Side-chain substitutions in a minibinder against a putative Arcicella antitoxin

The target was a putative toxin-antitoxin system antitoxin component (TIGR02293 family) from Arcicella, or possibly one domain of it: MKTQNILPIPTLIVLLGGQTIINREIRHDFDLIEIAKEGLPKQALDSLAKQIAFSNKEMAEVLNISERTIQRYRDDQRLDKDASAKLIRLAKLYELGQETFGSLERFNGWMHSRVPALGGKRPTELLDTSLGYEIIERELIYIEHGLFS

The starting design was a minibinder of 69 residues: MSEEERRALELLRRRRIEVIEGLNRLFVELSEAGLSEEEAEEIAQGLDREARRAFGEAARRVREIFRRR

Predicted complex (target, then binder):
């Protein structure tokens, strides 16, 4: 316990509520699969929603569950596999966006803005399909790397 | 790539993000000034296309400058 390396907590873990909520070590993407199969606790959903400024309605749409379902979860109740996987996908997108824009606040702003490059849509409106995630991810990759090639 | 080149490209990237944020605000501001959403969107999209092109050209010039060194 006394010997420790000061390592940054991965942004993904912070978004999902920190290590007190996600008490598993994530070293590889395979670890994320196992976490989704086990189910994320409701606390992870609440933590992410607060940090990315999502309403219960927005979270329900992204996770493909009802607002009533979200309201009924106890804090320690685990989401099912599909909702957990979607929550992880959403958190990973925000990890990328936070890195790209330099802060979560700036990325949150972009995600809720009407974006001309996306035909005037808000990026949050695209999160109900895999295609929408890919469109956002492609824009983020361009912003991050496009000038370096 | 040299550290100097990387730094210069990073400065361009940072300014590009600020332009993105400004154009999103401009879209709202034009609508509040009385343009329709369609009119405001067309202007903002045009500016975004030109900014994207201009920053791409600036980055290519930066890379060429450092390539010659």
């Amino acid at each position: 316990m006394k010997t420790q390396n000061i390592l940054p907590i991965p942004t993904l873990i912070v978004l999902l509520g920190g290590q007190t909520i996600i008490n598993r070590e994530i070293r590889h993407d395979f670890d994320l699969i196992e976490i989704a199969k086990e189910g994320l606790p409701k606390q992870a959903l609440d933590s992410l929603a607060k940090q990315i400024a999502f309403s219960n309605k927005e979270m329900a749409e992204v996770l493909n569950i009802s607002e009533r379902t979200i309201q009924r979860y106890r804090d320690d109740q685990r989401l099912d596999k599909d909702a957990s996987a979607k929550l992880i996908r959403l958190a990973k997108l925000y990890e990328l966006g936070q890195e790209t824009f330099g802060s979560l606040e700036r990325f949150n702003g972009w995600m809720h803005s009407r974006v001309p490059a996306l035909g005037g849509k808000r990026p949050t409106e695209l999160l109900d399909t895999s295609l929408g995630y890919e469109i956002i991810e492609r824009e983020l990759i361009y912003i991050e790397h496009g000038l370096f090639s | 790539m040299s550290e100097e080149e990387r730094r210069a490209l990073e400065l361009l990237r940072r300014r590009r993000i600020e332009v993105i944020e400004g154009l999103n605000r401009l879209f709202v501001e034009l609508s509040e000034a009385g343009l329709s959403e369609e009119e405001a969107e067309e202007i903002a999209q045009g500016l975004d296309r030109e900014a994207r092109r201009a920053f791409g050209e600036a980055a290519r010039r930066v890379r060429e400058i450092f390539r010659r060194r």

All structures and binding effects described here were predicted, and none was measured.

In the starting model, two binder helices lay across a site made of target helices and loops. On the binder's first helix, Leu9 rested against target Phe148, Ile17 against target Phe101 and Ile143, and Ile20 against target Ile143. Beside these nonpolar contacts, binder Arg13 and Glu21 formed salt bridges with target Glu144 and Arg106, respectively. Binder Asn24 and Phe27, together with Glu37, Glu41, Ala44 and Gln45 of the second helix, met the target loop running from Ser113 to Gly120. Farther along, binder Arg52 paired with target Glu139, and binder Ala59 and Arg63 reached the target's C-terminal tail.

Each variant was made from, and compared with, the best design up to that point, called the parent sequence. Substitutions always refer to the binder.

Variant 1. I17N was predicted to weaken binding and was discarded. In the parent sequence, Ile17 lay against target Phe101 and Ile143, whereas the variant could not be placed on the target with confidence. Asparagine is close to isoleucine in size, but its amide needs hydrogen-bond partners that these hydrophobic side chains cannot supply, which probably accounted for the loss.

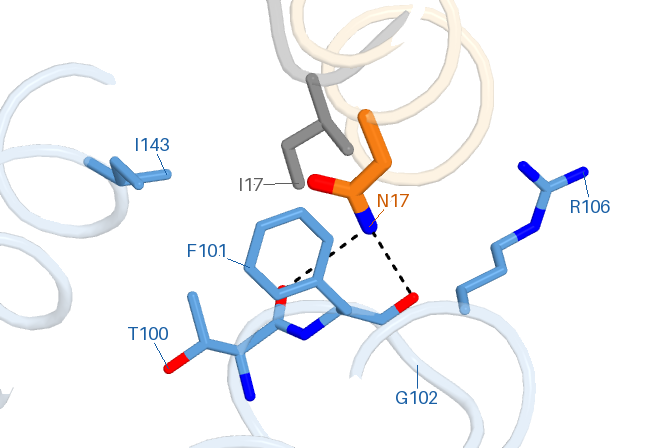
The I17N substitution near target Phe101, Arg106 and Ile143, with the old side chain in gray, the new one in orange and target residues in blue. Here and below, any dashes link polar atoms that lie close in one sampled model; the discussion ignores those that don't recur across predictions.

Variant 2. With N24L and D48Y, the modelled interface deteriorated sharply, and neither was kept. Binder Asn24 had rested on target Ser113, while Asp48, on the second helix, had only grazed target Pro116 and Ala117. No reliable arrangement emerged for the new residues. Removing a polar amide or adding a bulky ring beside the target loop could each have been harmful, and the pair did not distinguish them.

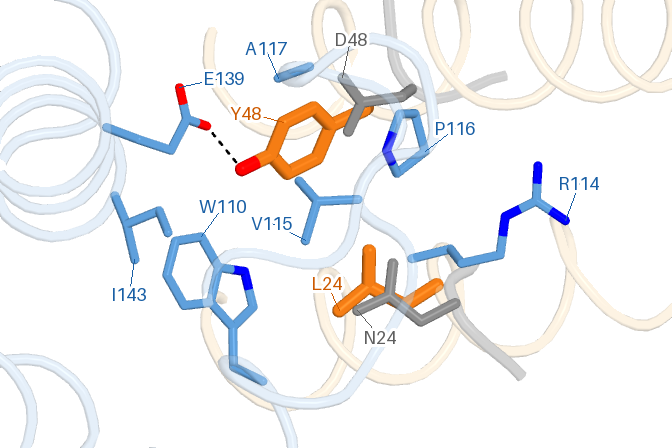
N24L and D48Y, shown with target Trp110, Arg114 to Ala117, Glu139 and Ile143.

Variant 3. Predicted affinity decreased with E21D, so the parent sequence stood. Glu21, on the binder's first helix, had formed a salt bridge with target Arg106, and the variant's binding geometry was uncertain. Aspartate keeps the negative charge but is one methylene group shorter, suggesting that reach mattered here as well as charge.

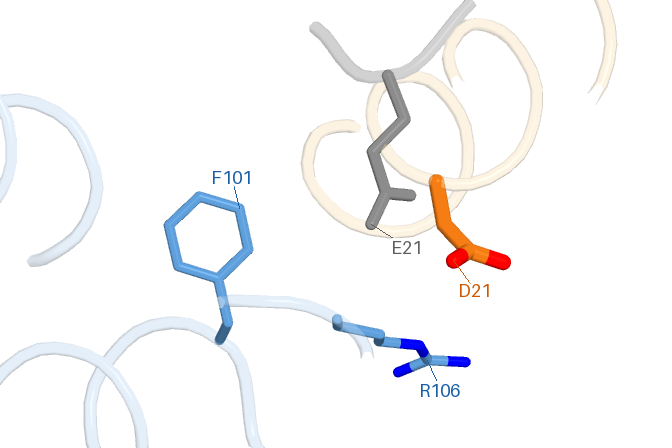
E21D beside target Phe101 and Arg106.

Variant 4. The combination of L9G and N24D was far inferior by the score and was dropped. Binder Leu9 had contacted target Phe148, and binder Asn24 target Ser113; the variant gave no trustworthy contacts to compare. Glycine removes a nonpolar side chain and tends to destabilize a helix, while aspartate puts a charge in place of a neutral amide. Either might have contributed.

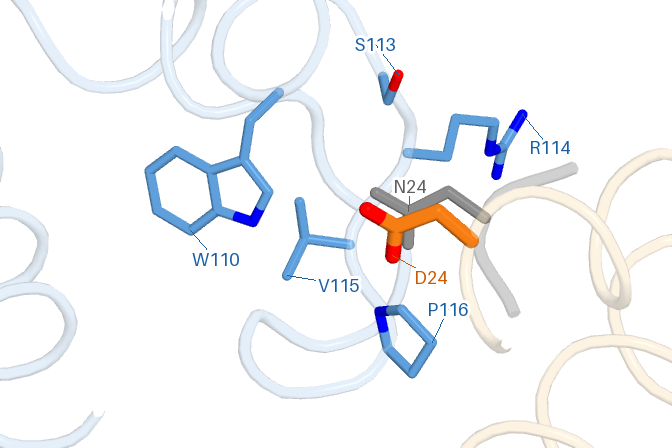
N24D with target Trp110 and the loop from Ser113 to Pro116.

Variant 5. E10D together with N24H was predicted to weaken binding, leaving the parent sequence unchanged. Binder Glu10, on the first helix, had made only marginal contact with target Phe148, and the altered complex was not modelled with confidence. A histidine ring may have fitted less well than asparagine beside target Ser113, but aspartate is also a poorer helix former than glutamate, so the cause remained open.

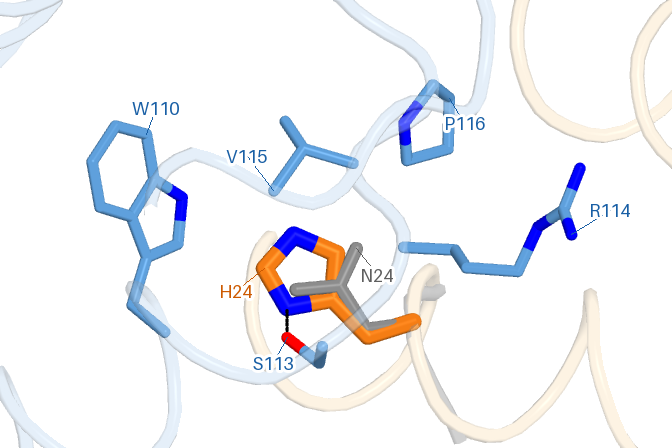
N24H near target Trp110, Ser113, Arg114, Val115 and Pro116.

Variant 6. F27W left predicted affinity about the same and was not adopted. Binder Phe27 had leaned on target Arg114, whereas the larger tryptophan lay against target Pro116 and Gly120. The substitution apparently exchanged one patch of the loop for another of similar value.

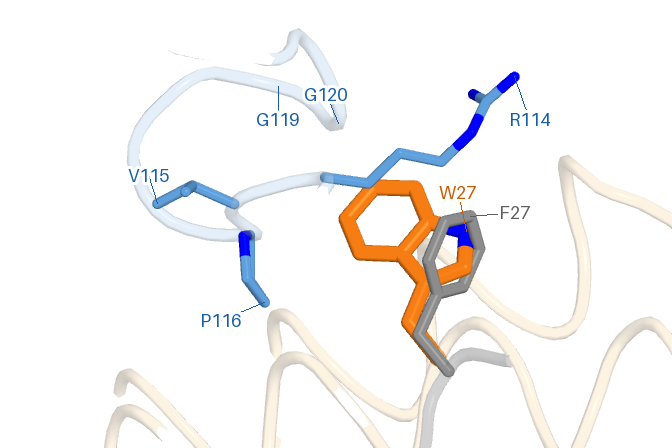
F27W against the target loop, including Arg114, Pro116 and Gly120.

Variant 7. R25D was roughly equivalent to the parent sequence by the score, and arginine was retained. Neither residue at this position of the binder's first helix made a persistent contact with the target, which probably explained why even a reversal of charge was tolerated.

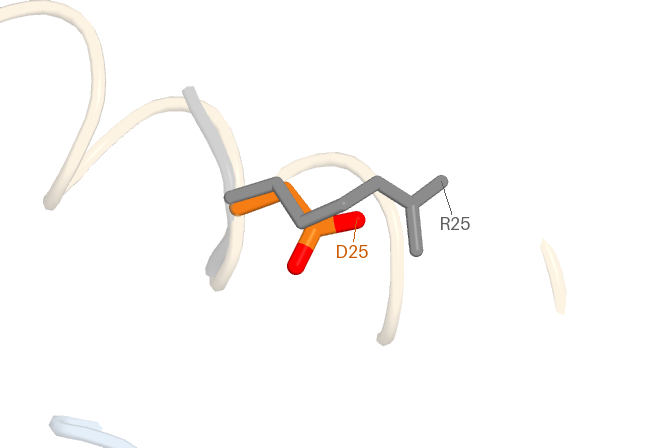
R25D, with no target residue close enough to be drawn.

Variant 8. Predicted affinity decreased greatly with I20K, which was rejected. Binder Ile20 had sat against target Ile143, one helical turn from binder Ile17, and the lysine variant had no dependable bound structure. Burying a charged amino group means stripping away its water, a likely penalty in this hydrophobic part of the interface.

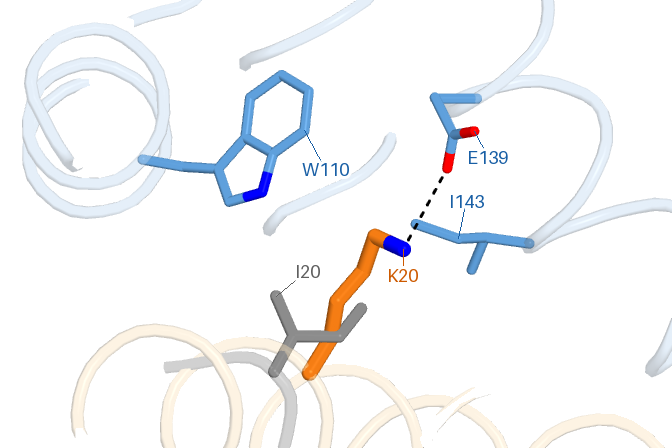
I20K among target Trp110, Glu139 and Ile143.

Variant 9. When E10W was combined with N24T, the modelled interface deteriorated, and the starting design remained the parent sequence. It was unclear what replaced the glancing contact of binder Glu10 with target Phe148, or the contact of binder Asn24 with target Ser113. Threonine branches at its beta carbon and has less reach than asparagine, which may have mattered. Leucine, aspartate, histidine and threonine at position 24 had now all appeared in inferior variants, but always with a second substitution, so a preference for asparagine was only suggested.

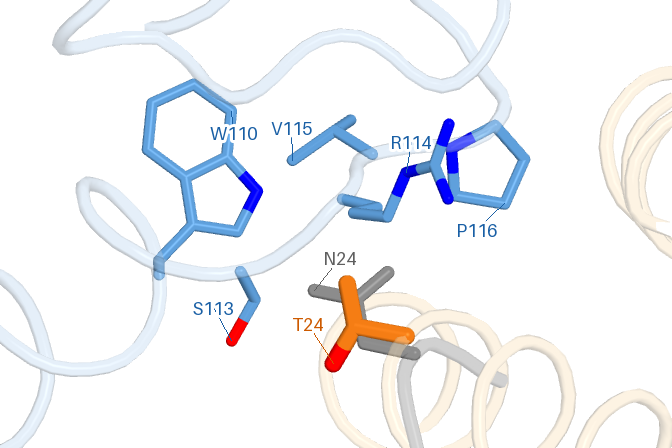
N24T alongside target Trp110 and Ser113 to Pro116.

Variant 10. R13K and E41L together were predicted to strengthen binding greatly, and both entered the parent sequence. Binder Lys13 preserved the arginine's hydrogen bond to the backbone of target Thr100 and its salt bridge with target Glu144, but lay against target Thr100 in place of Ile143 and Phe148. Binder Leu41 gave up the glutamate's hydrogen bond to the backbone of target Gly120, stayed on target Gly119 and added contact with target Pro116. Elsewhere, binder Arg16 reached target Leu147 and binder Phe27 reached target Pro116, while binder Asn24 no longer rested on target Ser113. Covering the nonpolar proline ring was a plausible source of the gain, although neither substitution was tested alone.

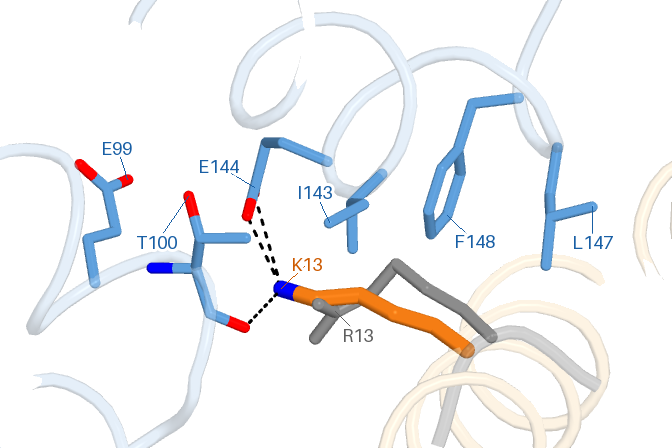
R13K with target Thr100, Ile143, Glu144 and Phe148 among the surrounding residues.

Variant 11. The modelled interface improved with R14E, which was carried forward. Binder Arg14 had just brushed target Arg106, placing two positive charges near each other, whereas Glu14 formed a salt bridge with it. Turning a likely repulsion into an attraction seemed to outweigh the loss of hydrogen bonds from binder Arg63 to the backbone of target Leu147 and Ser149.

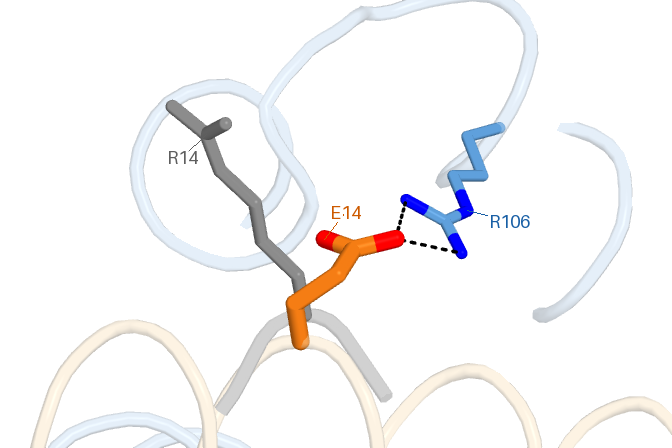
R14E next to target Arg106.

Variant 12. I17L with E21D was inferior by the score and was set aside. Binder Leu17 kept the isoleucine's contacts with target Phe101 and Arg106 but lost target Ile143. Binder Asp21 had no lasting contact with the target, so its salt bridge to target Arg106 disappeared, although binder Asn24 gained contact with target Pro116. The missing bridge supported the inference from variant 3 that aspartate was too short. Whether leucine carried a cost of its own was unresolved.

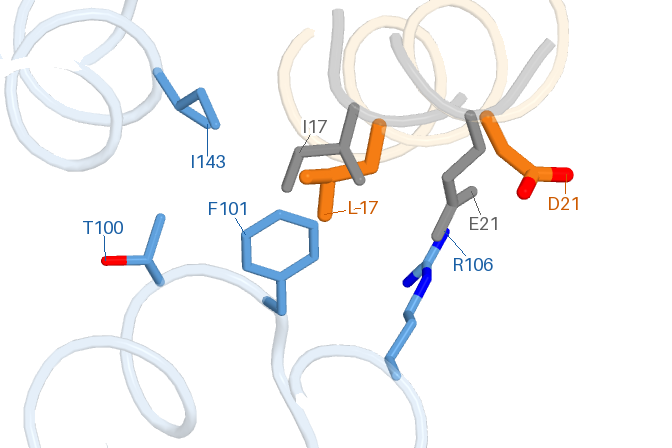
I17L and E21D, shown with target Thr100, Phe101, Arg106 and Ile143.

Variant 13. E14S plus E21Q produced a large decrease in predicted affinity, and both glutamates were retained. Each had formed a salt bridge with target Arg106. In the variant, binder Ser14 made no consistent target contact and binder Gln21 scarcely reached the arginine. Binder Arg16 gained hydrogen bonds to the backbone of target Ile143 and Glu144, but these apparently could not compensate for depriving target Arg106 of both acidic partners.

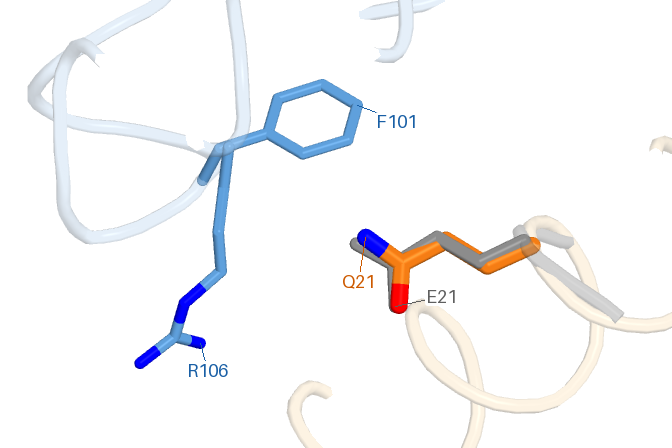
E21Q near target Phe101 and Arg106.

Variant 14. With S31M and A51I, predicted affinity increased, and this variant became the parent sequence. Neither Ser31, on the binder's first helix, nor Ala51, on its second, had held a contact with the target. Met31 only skimmed target Arg114, as Ile51 did target Tyr142. Elsewhere, hydrogen bonds appeared from binder Asn24 to target Ser113 and from binder Arg16 to the backbone of target Ile143 and Glu144, though the latter had also formed in variant 13. The contacts did not clearly explain the improvement, which may have been indirect, through helix stability or the seating of the binder.

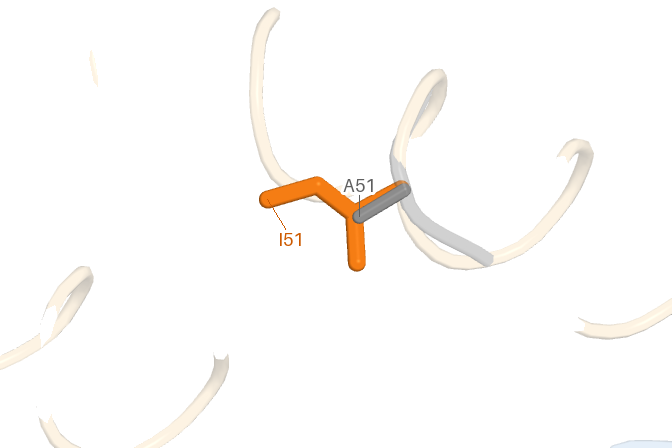
A51I, with no target residue near enough to be shown.

Variant 15. E37F and I51Y had little net effect on predicted affinity and were not kept. Binder Phe37 traded the glutamate's salt bridge with target Arg114 for contact with target Gly120, and binder Tyr51 remained at the fringe of target Tyr142. Binder Asn24 still touched target Ser113 but lost its hydrogen bond. The bridge at position 37 thus appeared replaceable, perhaps because the new packing offset its loss.

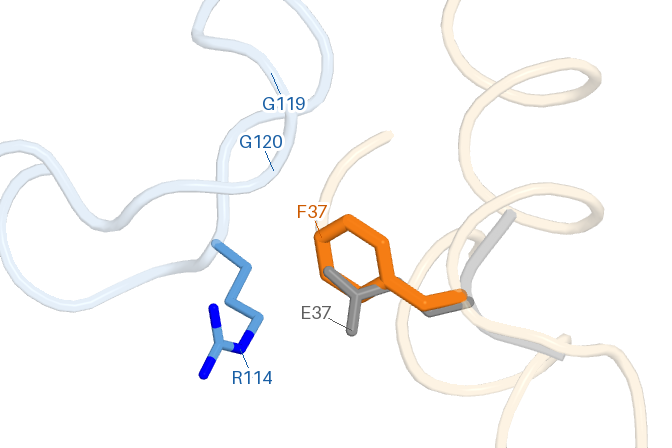
E37F beside target Arg114, Gly119 and Gly120.

Variant 16. F27Y with R63V was about level with the parent sequence by the score, so neither was adopted. Binder Tyr27 covered target Arg114, Pro116 and Gly120 just as phenylalanine had. Binder Val63 lost the arginine's hydrogen bond to the backbone of target His145 and found no regular partner. As in variant 11, bonds from position 63 to the target's C-terminal region seemed to contribute little.

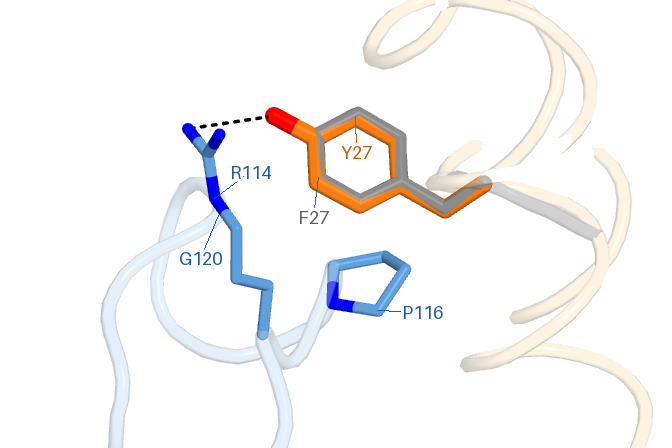
F27Y with target Arg114, Pro116 and Gly120.

The best design was variant 14, which carried R13K, R14E, S31M, E41L and A51I. It was far superior to the starting design by the score, and its interface was modelled with confidence.

Its sequence was: MSEEERRALELLKERRIEVIEGLNRLFVELMEAGLSEEEALEIAQGLDREIRRAFGEAARRVREIFRRR

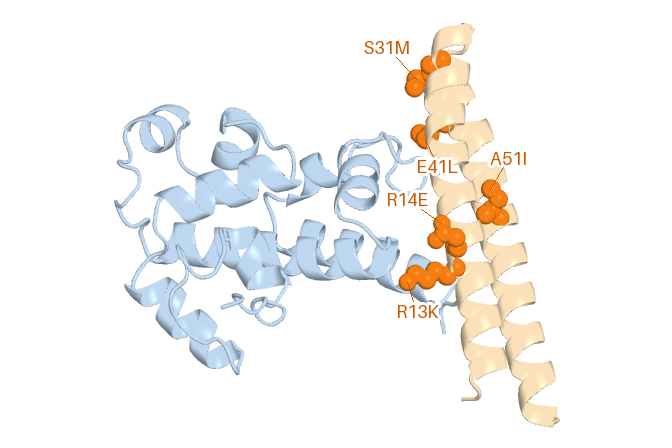
The whole final complex, with the target in pale blue, the binder in pale orange and the side chains that differ from the start as orange spheres.

Overall, the predictions favored a binder with a hydrophobic center flanked by matched charges. Binder Ile17 and Ile20 covered the patch formed by target Phe101 and Ile143. Glutamates at binder positions 14 and 21 engaged target Arg106, and a lysine at position 13 joined target Glu144 to the backbone of target Thr100. Around target Pro116, the favored arrangement had an aromatic ring at binder position 27, leucine at 41 and asparagine at 24. The support for binder Lys13, Leu41 and Asn24, like that for the peripheral Met31 and Ile51, came only from paired substitutions. Binder Ala44 and Gln45 on target Pro116, and binder Arg52 on target Glu139, were present in both the starting and final interfaces but were never varied.

Binder positions 25, 37 and 63 tolerated the substitutions tried, and position 27 accepted phenylalanine, tyrosine or tryptophan. The predictions disfavored a polar side chain at 17, a positive charge at 20 or facing target Arg106, a shorter acid at 21, and the removal of both acidic partners of that arginine.